# Mutations in a nanobody against an Aspergillus A/B barrel protein

The starting design is a 118-residue nanobody modeled against a largely helical surface of a stress-response A/B barrel domain-containing protein from Aspergillus. All structures and binding effects described here are computed, and none has been tested experimentally.

Target: MPVYHIALFKLKSDADPKSVRQWQDLAHAMVGKVPGLLELQAGPPVELTAPMAKGYDMGVVVLVDYVETLATFFTHPSHDEVHELYMQVCEQGSTIGYDIEF

Starting design: QVQLVESGGGLVQPGGSLRLSCVASGFTSSNYILNWFRQAPGKEREFVAGVISSSGSLYYADSVKGRFTVSRDDAKNTVYLQMNSLKPEDTGVYYCKRFDLELLYGLWGQGTQVTVSS

Here is the predicted structure of the unmutated complex.
């Protein structure tokens, strides 16, 4: 059964906008490198519904073919660079993950 | 401090066996993913086998299914890779990678060399 991995992030107050953009770009580039990773989208809240984001600044939605692919996704070498940028630009401890199998 | 240490590599003839160990220390969470990767000279690291701690699910690359087995000793914070029926194409540096699902933190071990040759 496929899975949506949904993560919400708060940016650090001093996050470098170039590093945030690089984070998004490298995350998108994982598609095609991780077997079973079908799609990845990342971006800030849409303007219309931004008040509903409750202070979160970035959302990531990942589609994988089944749950074990998430284990590969998190540990894949291509994820290391994405994770380094996450550590640089995001507040630690406030990240929300919510995964949906369908 | 957190550490991952691999051991058990060595030189073995085709058809032989080795058991690799990945010992974790300093981690406070029991909710993790631990995967074995390997890297041959001039190639990228490739996935070999792994375990999801919460479900106990074991999973393998097609090239090693039926020959390699992952197991755990939680009391020793150790994950093992039993490698049987080894082939020359299994040669490489074997790394363990642990991703902590609570801390969102990944760590590579230093690697252990496995050489399969006559």
């Amino acid at each position: 059964m496929p899975v949506y991995h949904i993560a919400l992030f708060k940016l650090k107050s001093d996050a470098d906008p170039k590093s945030v953009r690089q984070w998004q770009d490298l995350a998108h580039a994982m598609v095609g490198k991780v077997p079973g990773l079908l799609e990845l989208q990342a971006g800030p809240p849409v303007e219309l519904t931004a008040p509903m984001a409750k202070g979160y600044d970035m959302g990531v939605v990942v589609l994988v073919d089944y749950v074990e692919t998430l284990a590969t996704f998190f540990t894949h070498p291509s994820h290391d660079e994405v994770h380094e940028l996450y550590m640089q630009v995001c507040e630690q401890g406030s990240t929300i993950g919510y995964d949906i199998e369908f | 401090q957190v550490q991952l240490v691999e051991s058990g590599g060595g030189l073995v003839q085709p058809g032989g066996s080795l058991r690799l160990s990945c010992v974790a220390s300093g981690f406070t969470s029991s909710n993790y993913i631990l995967n074995w990767f390997r890297q041959a000279p001039g190639k990228e690291r490739e996935f070999v086998a792994g375990v999801i701690s919460s479900s106990g699910s074991l999973y393998y690359a097609d090239s090693v299914k039926g020959r390699f087995t992952v197991s755990r000793d939680d009391a020793k914070n150790t994950v093992y890779l039993q490698m049987n029926s080894l082939k020359p194409e299994d040669t490489g540096v074997y790394y363990c990678k642990r991703f902590d699902l609570e801390l969102l933190y990944g760590l590579w071990g230093q690697g252990t060399q496995v050489t399969v040759s006559s």

Residues are numbered sequentially along each chain, not by an antibody scheme. In CDR1, I33 lies against target A71, F74 and T75, and N35 hydrogen-bonds to T75. CDR2 residues I52 and Y59 cover target E68 and A71. In CDR3, K97 forms a salt bridge with target D80, F99 and L101 meet target F74, and L104 reaches target H83 and T95. Framework residues F37 and W108 rest on target P77.

Each round mutates the best design so far, called the template.

## Round 1: I33Q+N35Y+L104D

Binder I33 and N35 both contact target T75, while L104 touches target T95 and bonds through its backbone to H83. The I33Q+N35Y+L104D variant is likely to bind far less avidly than the template and is dropped. It has no reliable pose, so the loss cannot be traced to any one contact.

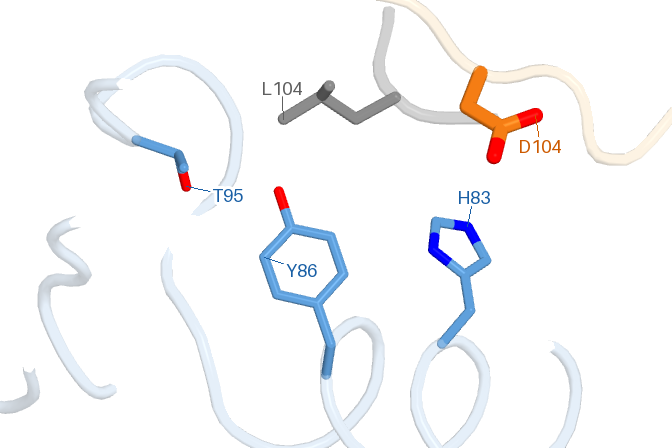
L104D beside target H83, Y86 and T95, with the old side chain in gray, the new one in orange and target residues in blue. These views use one predicted model apiece and draw its polar contacts as dashes; the text counts only contacts that most of the models share.

## Round 2: N35Q+L101F+L104K

These mutations replace binder residues touching target T75, F74 and the H83/T95 site, respectively. Together they are predicted to make binding much worse, and the template stays. The variant cannot be placed with confidence; the larger side chains may crowd the interface, but none is tested alone.

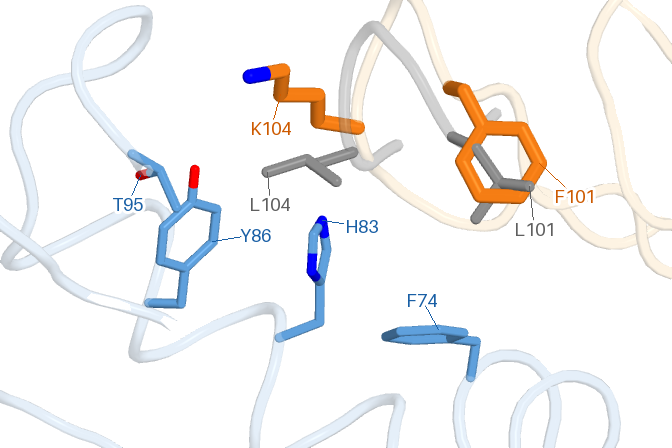
L104K and L101F, laid onto the template's pose, near target F74, H83, Y86 and T95.

## Round 3: L58T+L104R+Y105D

Binder L58 has no lasting target contact, L104 touches target H83 and T95, and Y105 only grazes H83. Computed binding is tighter for L58T+L104R+Y105D, which becomes the template.

R104 keeps the backbone bond and lies against target F9, Y86 and T95. D105 gains a hydrogen bond to target H83, although binder L101 leaves target F74. Arginine's reach toward aromatic rings and aspartate's hydrogen bond are both plausible contributors.

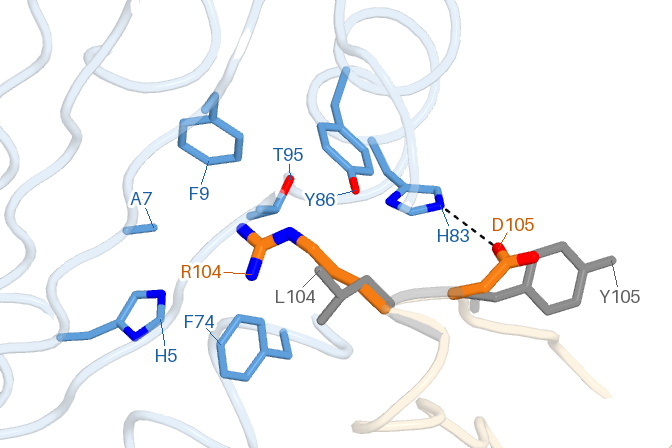
L104R and Y105D with target F9, H83, Y86 and T95.

## Round 4: N35R+D105R

Arginines replace binder N35 and D105, which hydrogen-bond to target T75 and H83, respectively. The change seems to hurt predicted binding severely and is discarded. No dependable pose emerges. A long, charged side chain may be unable to reproduce either short-range bond.

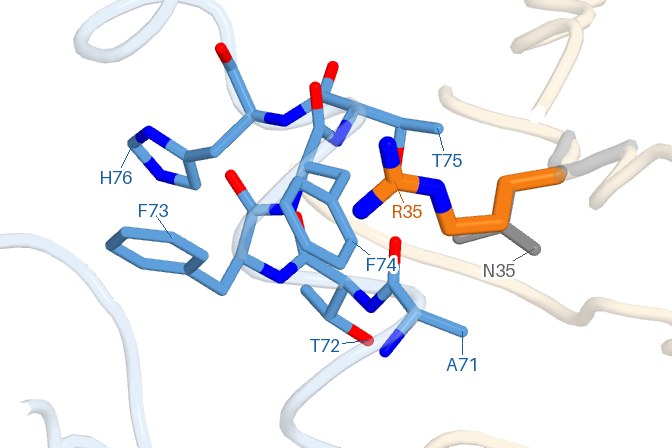
N35R, laid onto the template's pose, near target A71, T72, F74 and T75.

## Round 5: S54G+Y59H

Binder S54 makes no persistent contact, while Y59 rests against target E68 and A71. The S54G+Y59H variant is expected to bind more avidly and is carried forward. H59 retains only the E68 contact, and G54 stays clear of the target, so these contacts do not explain the gain.

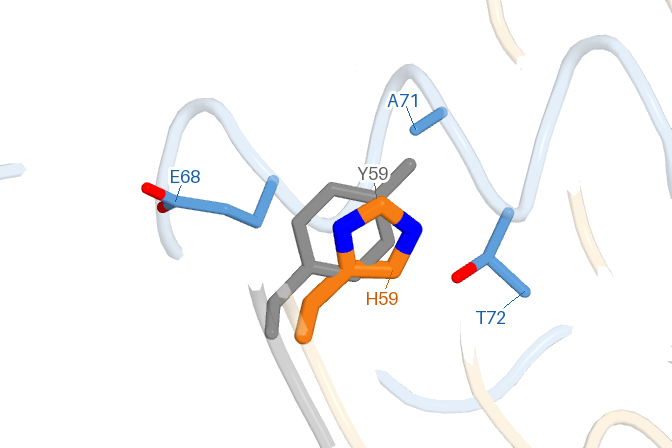
Y59H beside target E68, A71 and T72.

## Round 6: N35R+K97Y+F99L

Binder N35 now bonds to the backbone of target A71 as well as to T75. K97 pairs with target D80, and F99 lies on target F74. The three mutations are predicted to make the nanobody bind far worse and are not kept. The complex is too uncertain to interpret, though tyrosine lacks the charge needed for the salt bridge.

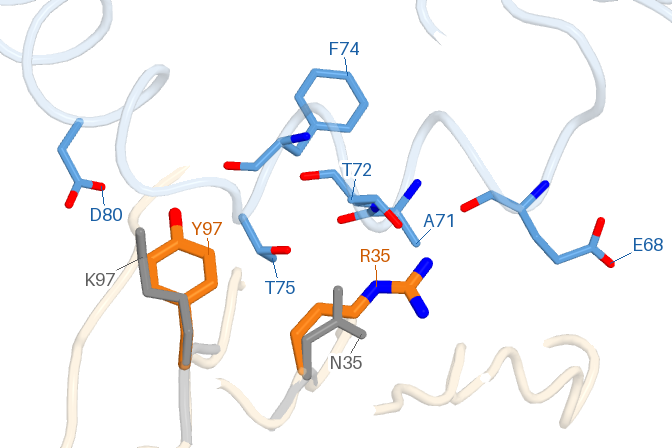
N35R and K97Y, laid onto the template's pose, near target A71, F74, T75 and D80.

## Round 7: N35F+S57H+R104V

Binder N35 hydrogen-bonds to target A71 and T75, S57 bonds to target E68, and R104 spans target F9, Y86 and T95. Computed binding is weaker for this variant, leaving the template in place.

The nanobody adopts a different pose. F35 touches target A71, F74 and T75 without hydrogen bonds, H57 loses target E68, and V104 sits against target H83 and E84. The new packing apparently fails to repay the lost polar bonds and aromatic contacts.

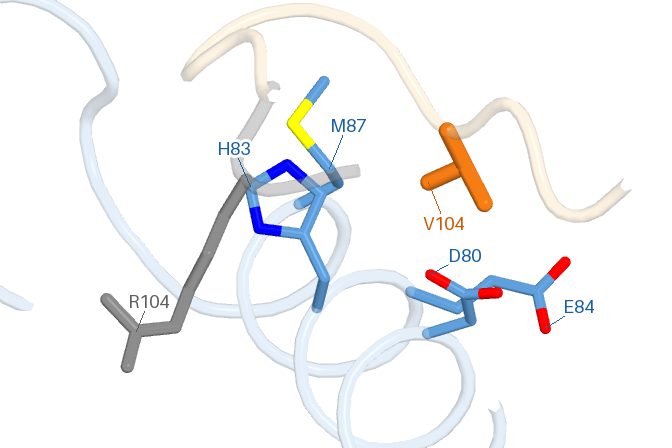
R104V, with the old binder laid onto the new pose, near target D80, H83, E84 and M87.

## Round 8: F99S

Binder F99, which lies against target F74, becomes serine. This change alone seems to hurt greatly in the prediction and is rejected. With no credible pose to inspect, the likely inference is that a small polar residue cannot replace the packing between two phenyl rings.

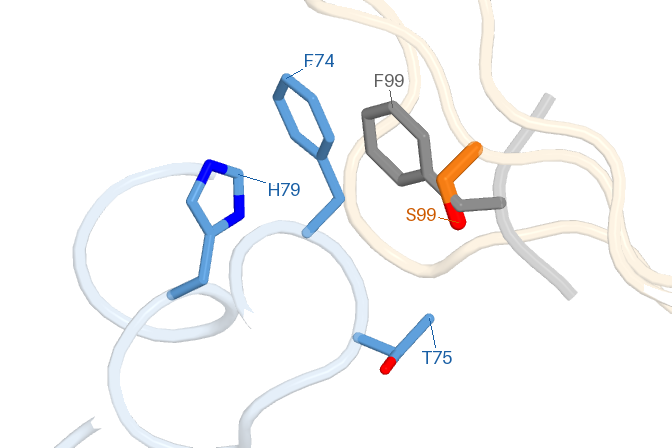
F99S beside target F74, T75 and H79.

## Round 9: I52W

Binder I52 touches target A71 in the template. The I52W variant is expected to bind less avidly and is set aside. W52 adds target L70 and binder D105 settles against target H83, but binder I33 loses target T75. The bulky indole may gain its contact at the expense of the fit nearby.

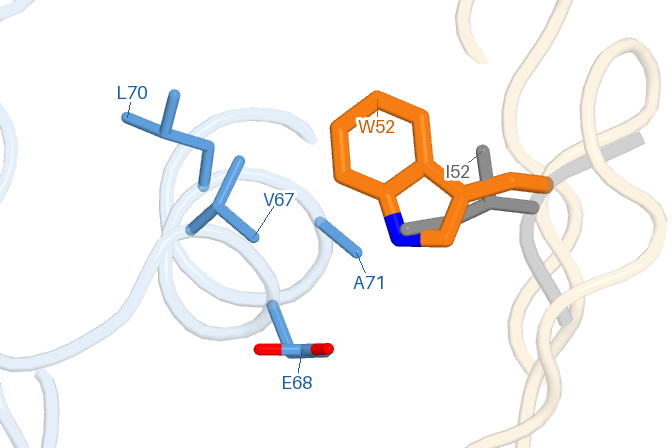
I52W with target V67, E68, L70 and A71.

## Round 10: H59N+R104E+D105S

Binder H59 touches target E68, R104 covers target F9, Y86 and T95, and D105 bonds to target H83. As modeled, H59N+R104E+D105S makes binding much worse, so the template stands.

N59 still meets target E68, but E104 retains only the backbone bond to target H83, which S105 merely brushes. Binder S57 gains packing with target E68, and binder K97 a bond to the target T75 backbone. The losses at 104 and 105 probably outweigh these additions.

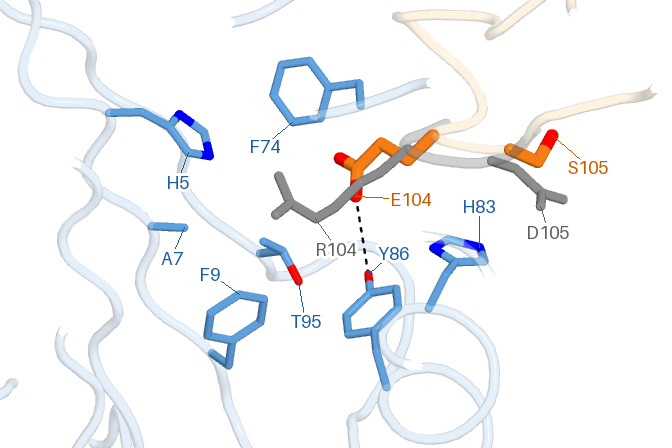
R104E and D105S with target F9, H83, Y86 and T95.

## Round 11: I52F

Phenylalanine replaces binder I52 next to target A71. Computed binding is essentially unaltered, and the template keeps isoleucine. F52 touches target E68 as well as A71, an addition that appears to bring little benefit in this setting.

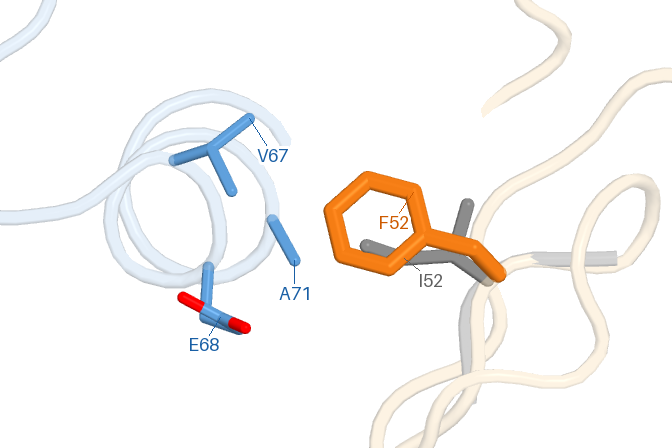
I52F beside target V67, E68 and A71.

## Round 12: Y32F+N35S+S57R

Binder Y32 has no stable contact, N35 bonds to target A71 and T75, and S57 bonds to target E68. The Y32F+N35S+S57R change seems to help predicted binding and gives the next template.

F32 remains off the interface. S35 keeps the hydrogen bond to target T75 while giving up A71, and R57 forms a salt bridge with target E68. That charge pairing is an attractive explanation, but its share cannot be separated from those of the other mutations.

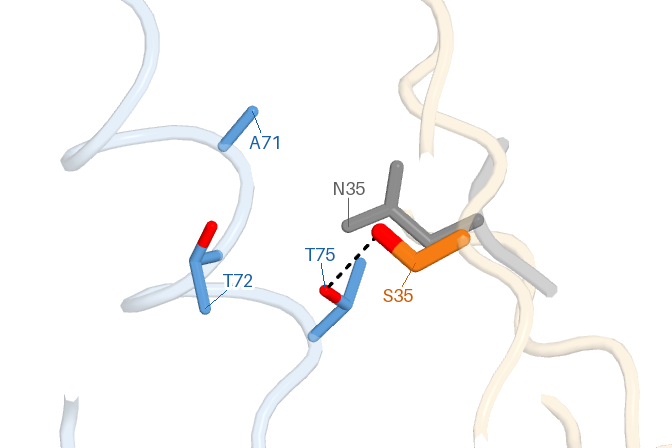
N35S with target A71, T72 and T75.

## Round 13: I33Y+K97H+R104Y

Binder I33 covers target A71, F74 and T75, and K97 pairs with target D80. In this template, R104 contacts only target H83 and T95. The variant is predicted to bind far less avidly and is dropped. Its placement is uncertain, but tyrosine may crowd position 33, and histidine is shorter than lysine and mostly uncharged.

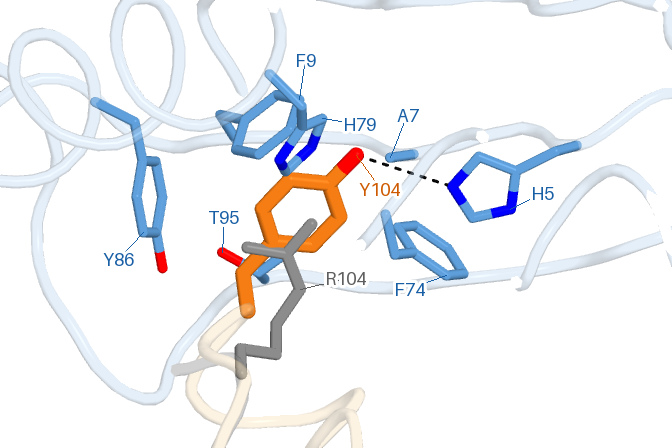
R104Y near target F9, F74, Y86 and T95.

## Round 14: I33L+K97G

Binder I33 and K97 both touch target T75, with K97 also bridging to target D80. I33L+K97G is predicted to make the nanobody bind much worse and is not retained. No trustworthy pose results. Glycine necessarily removes the salt bridge, although leucine's different branching could also matter.

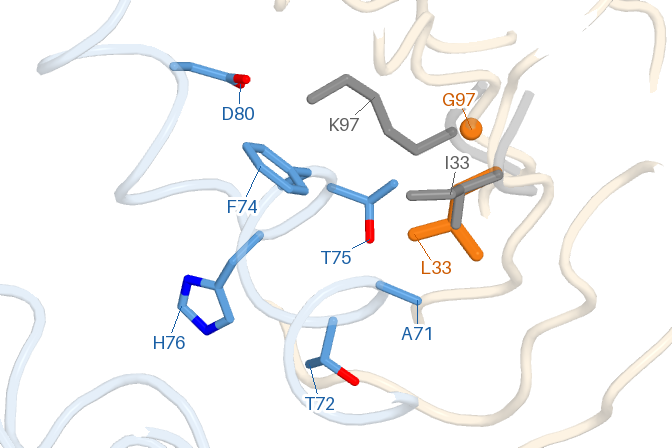
I33L and K97G, laid onto the template's pose, near target A71, F74, T75 and D80.

## Round 15: F99P

Binder F99, here against target F74 and H79, becomes proline. Computed binding is far weaker, and the template is unchanged. The variant finds no well-defined pose. Proline restricts the backbone, but the similar result with serine suggests that losing the large aromatic side chain is enough to explain the drop.

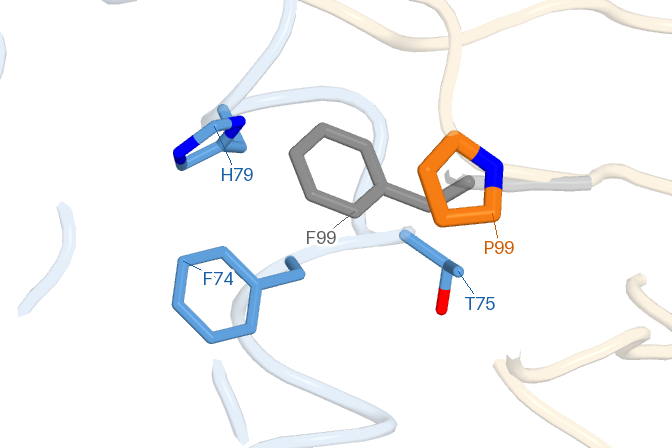
F99P, laid onto the template's pose, beside target F74, T75 and H79.

## Round 16: I52F

Binder I52 still touches only target A71, and I52F is now made in a template carrying Y32F+N35S+S57R. The change seems to help modeled binding and is kept.

F52 lies across target E68, L70 and A71, whereas in round 11 it did not reach L70. The intervening mutations may let the ring seat differently. Reaching L70 is unlikely to be the whole reason, since tryptophan did so in the earlier template and fared worse.

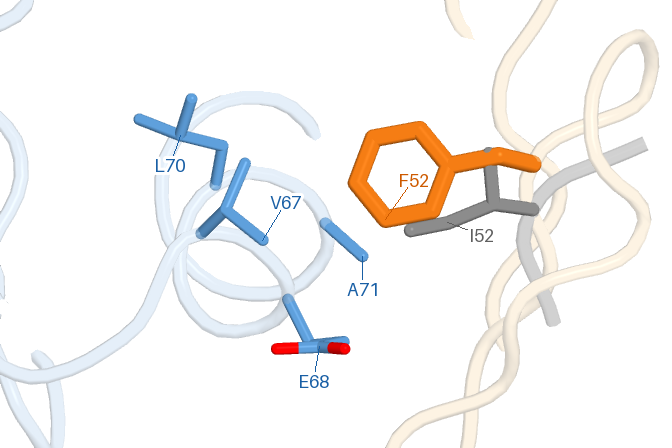
I52F with target V67, E68, L70 and A71.

## The resulting design and what the target favors

The best design carries Y32F+N35S+I52F+S54G+S57R+L58T+Y59H+L104R+Y105D. It is predicted to bind far better than the starting design, with a confidently modeled interface.

Final design: QVQLVESGGGLVQPGGSLRLSCVASGFTSSNFILSWFRQAPGKEREFVAGVFSGSGRTHYADSVKGRFTVSRDDAKNTVYLQMNSLKPEDTGVYYCKRFDLELRDGLWGQGTQVTVSS

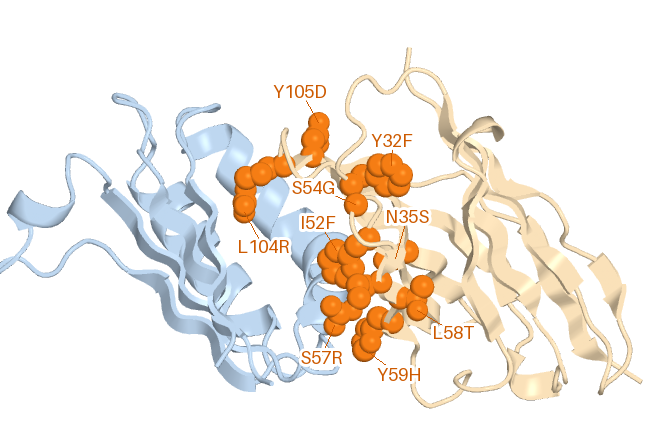
The whole final complex, with the target in pale blue, the binder in pale orange and side chains that differ from the start as orange spheres.

The predictions favor preserving the core around target F74, T75, P77 and D80. Binder F99 has the clearest support, as both single replacements are very costly. Around it sit aliphatic I33, a small hydrogen-bonding residue at 35, positively charged K97, and the framework aromatics F37 and W108. Evidence for 33, 35 and 97 comes only from combined mutations, and the framework pair is never varied.

The gains mostly involve the flanks. Near target E68, L70 and A71, the favored binder has arginine at 57, histidine at 59 and phenylalanine at 52, whose benefit depends on the surrounding sequence. Near target H83 and T95, it has arginine at 104 and a hydrogen-bonding aspartate at 105. Of these, only F52 is shown to help as a single mutation.

The predictions disfavor serine or proline at binder position 99 and tryptophan at 52. They also disfavor combinations that enlarge residue 35, replace I33, remove the charge at 97 or put an acid at 104.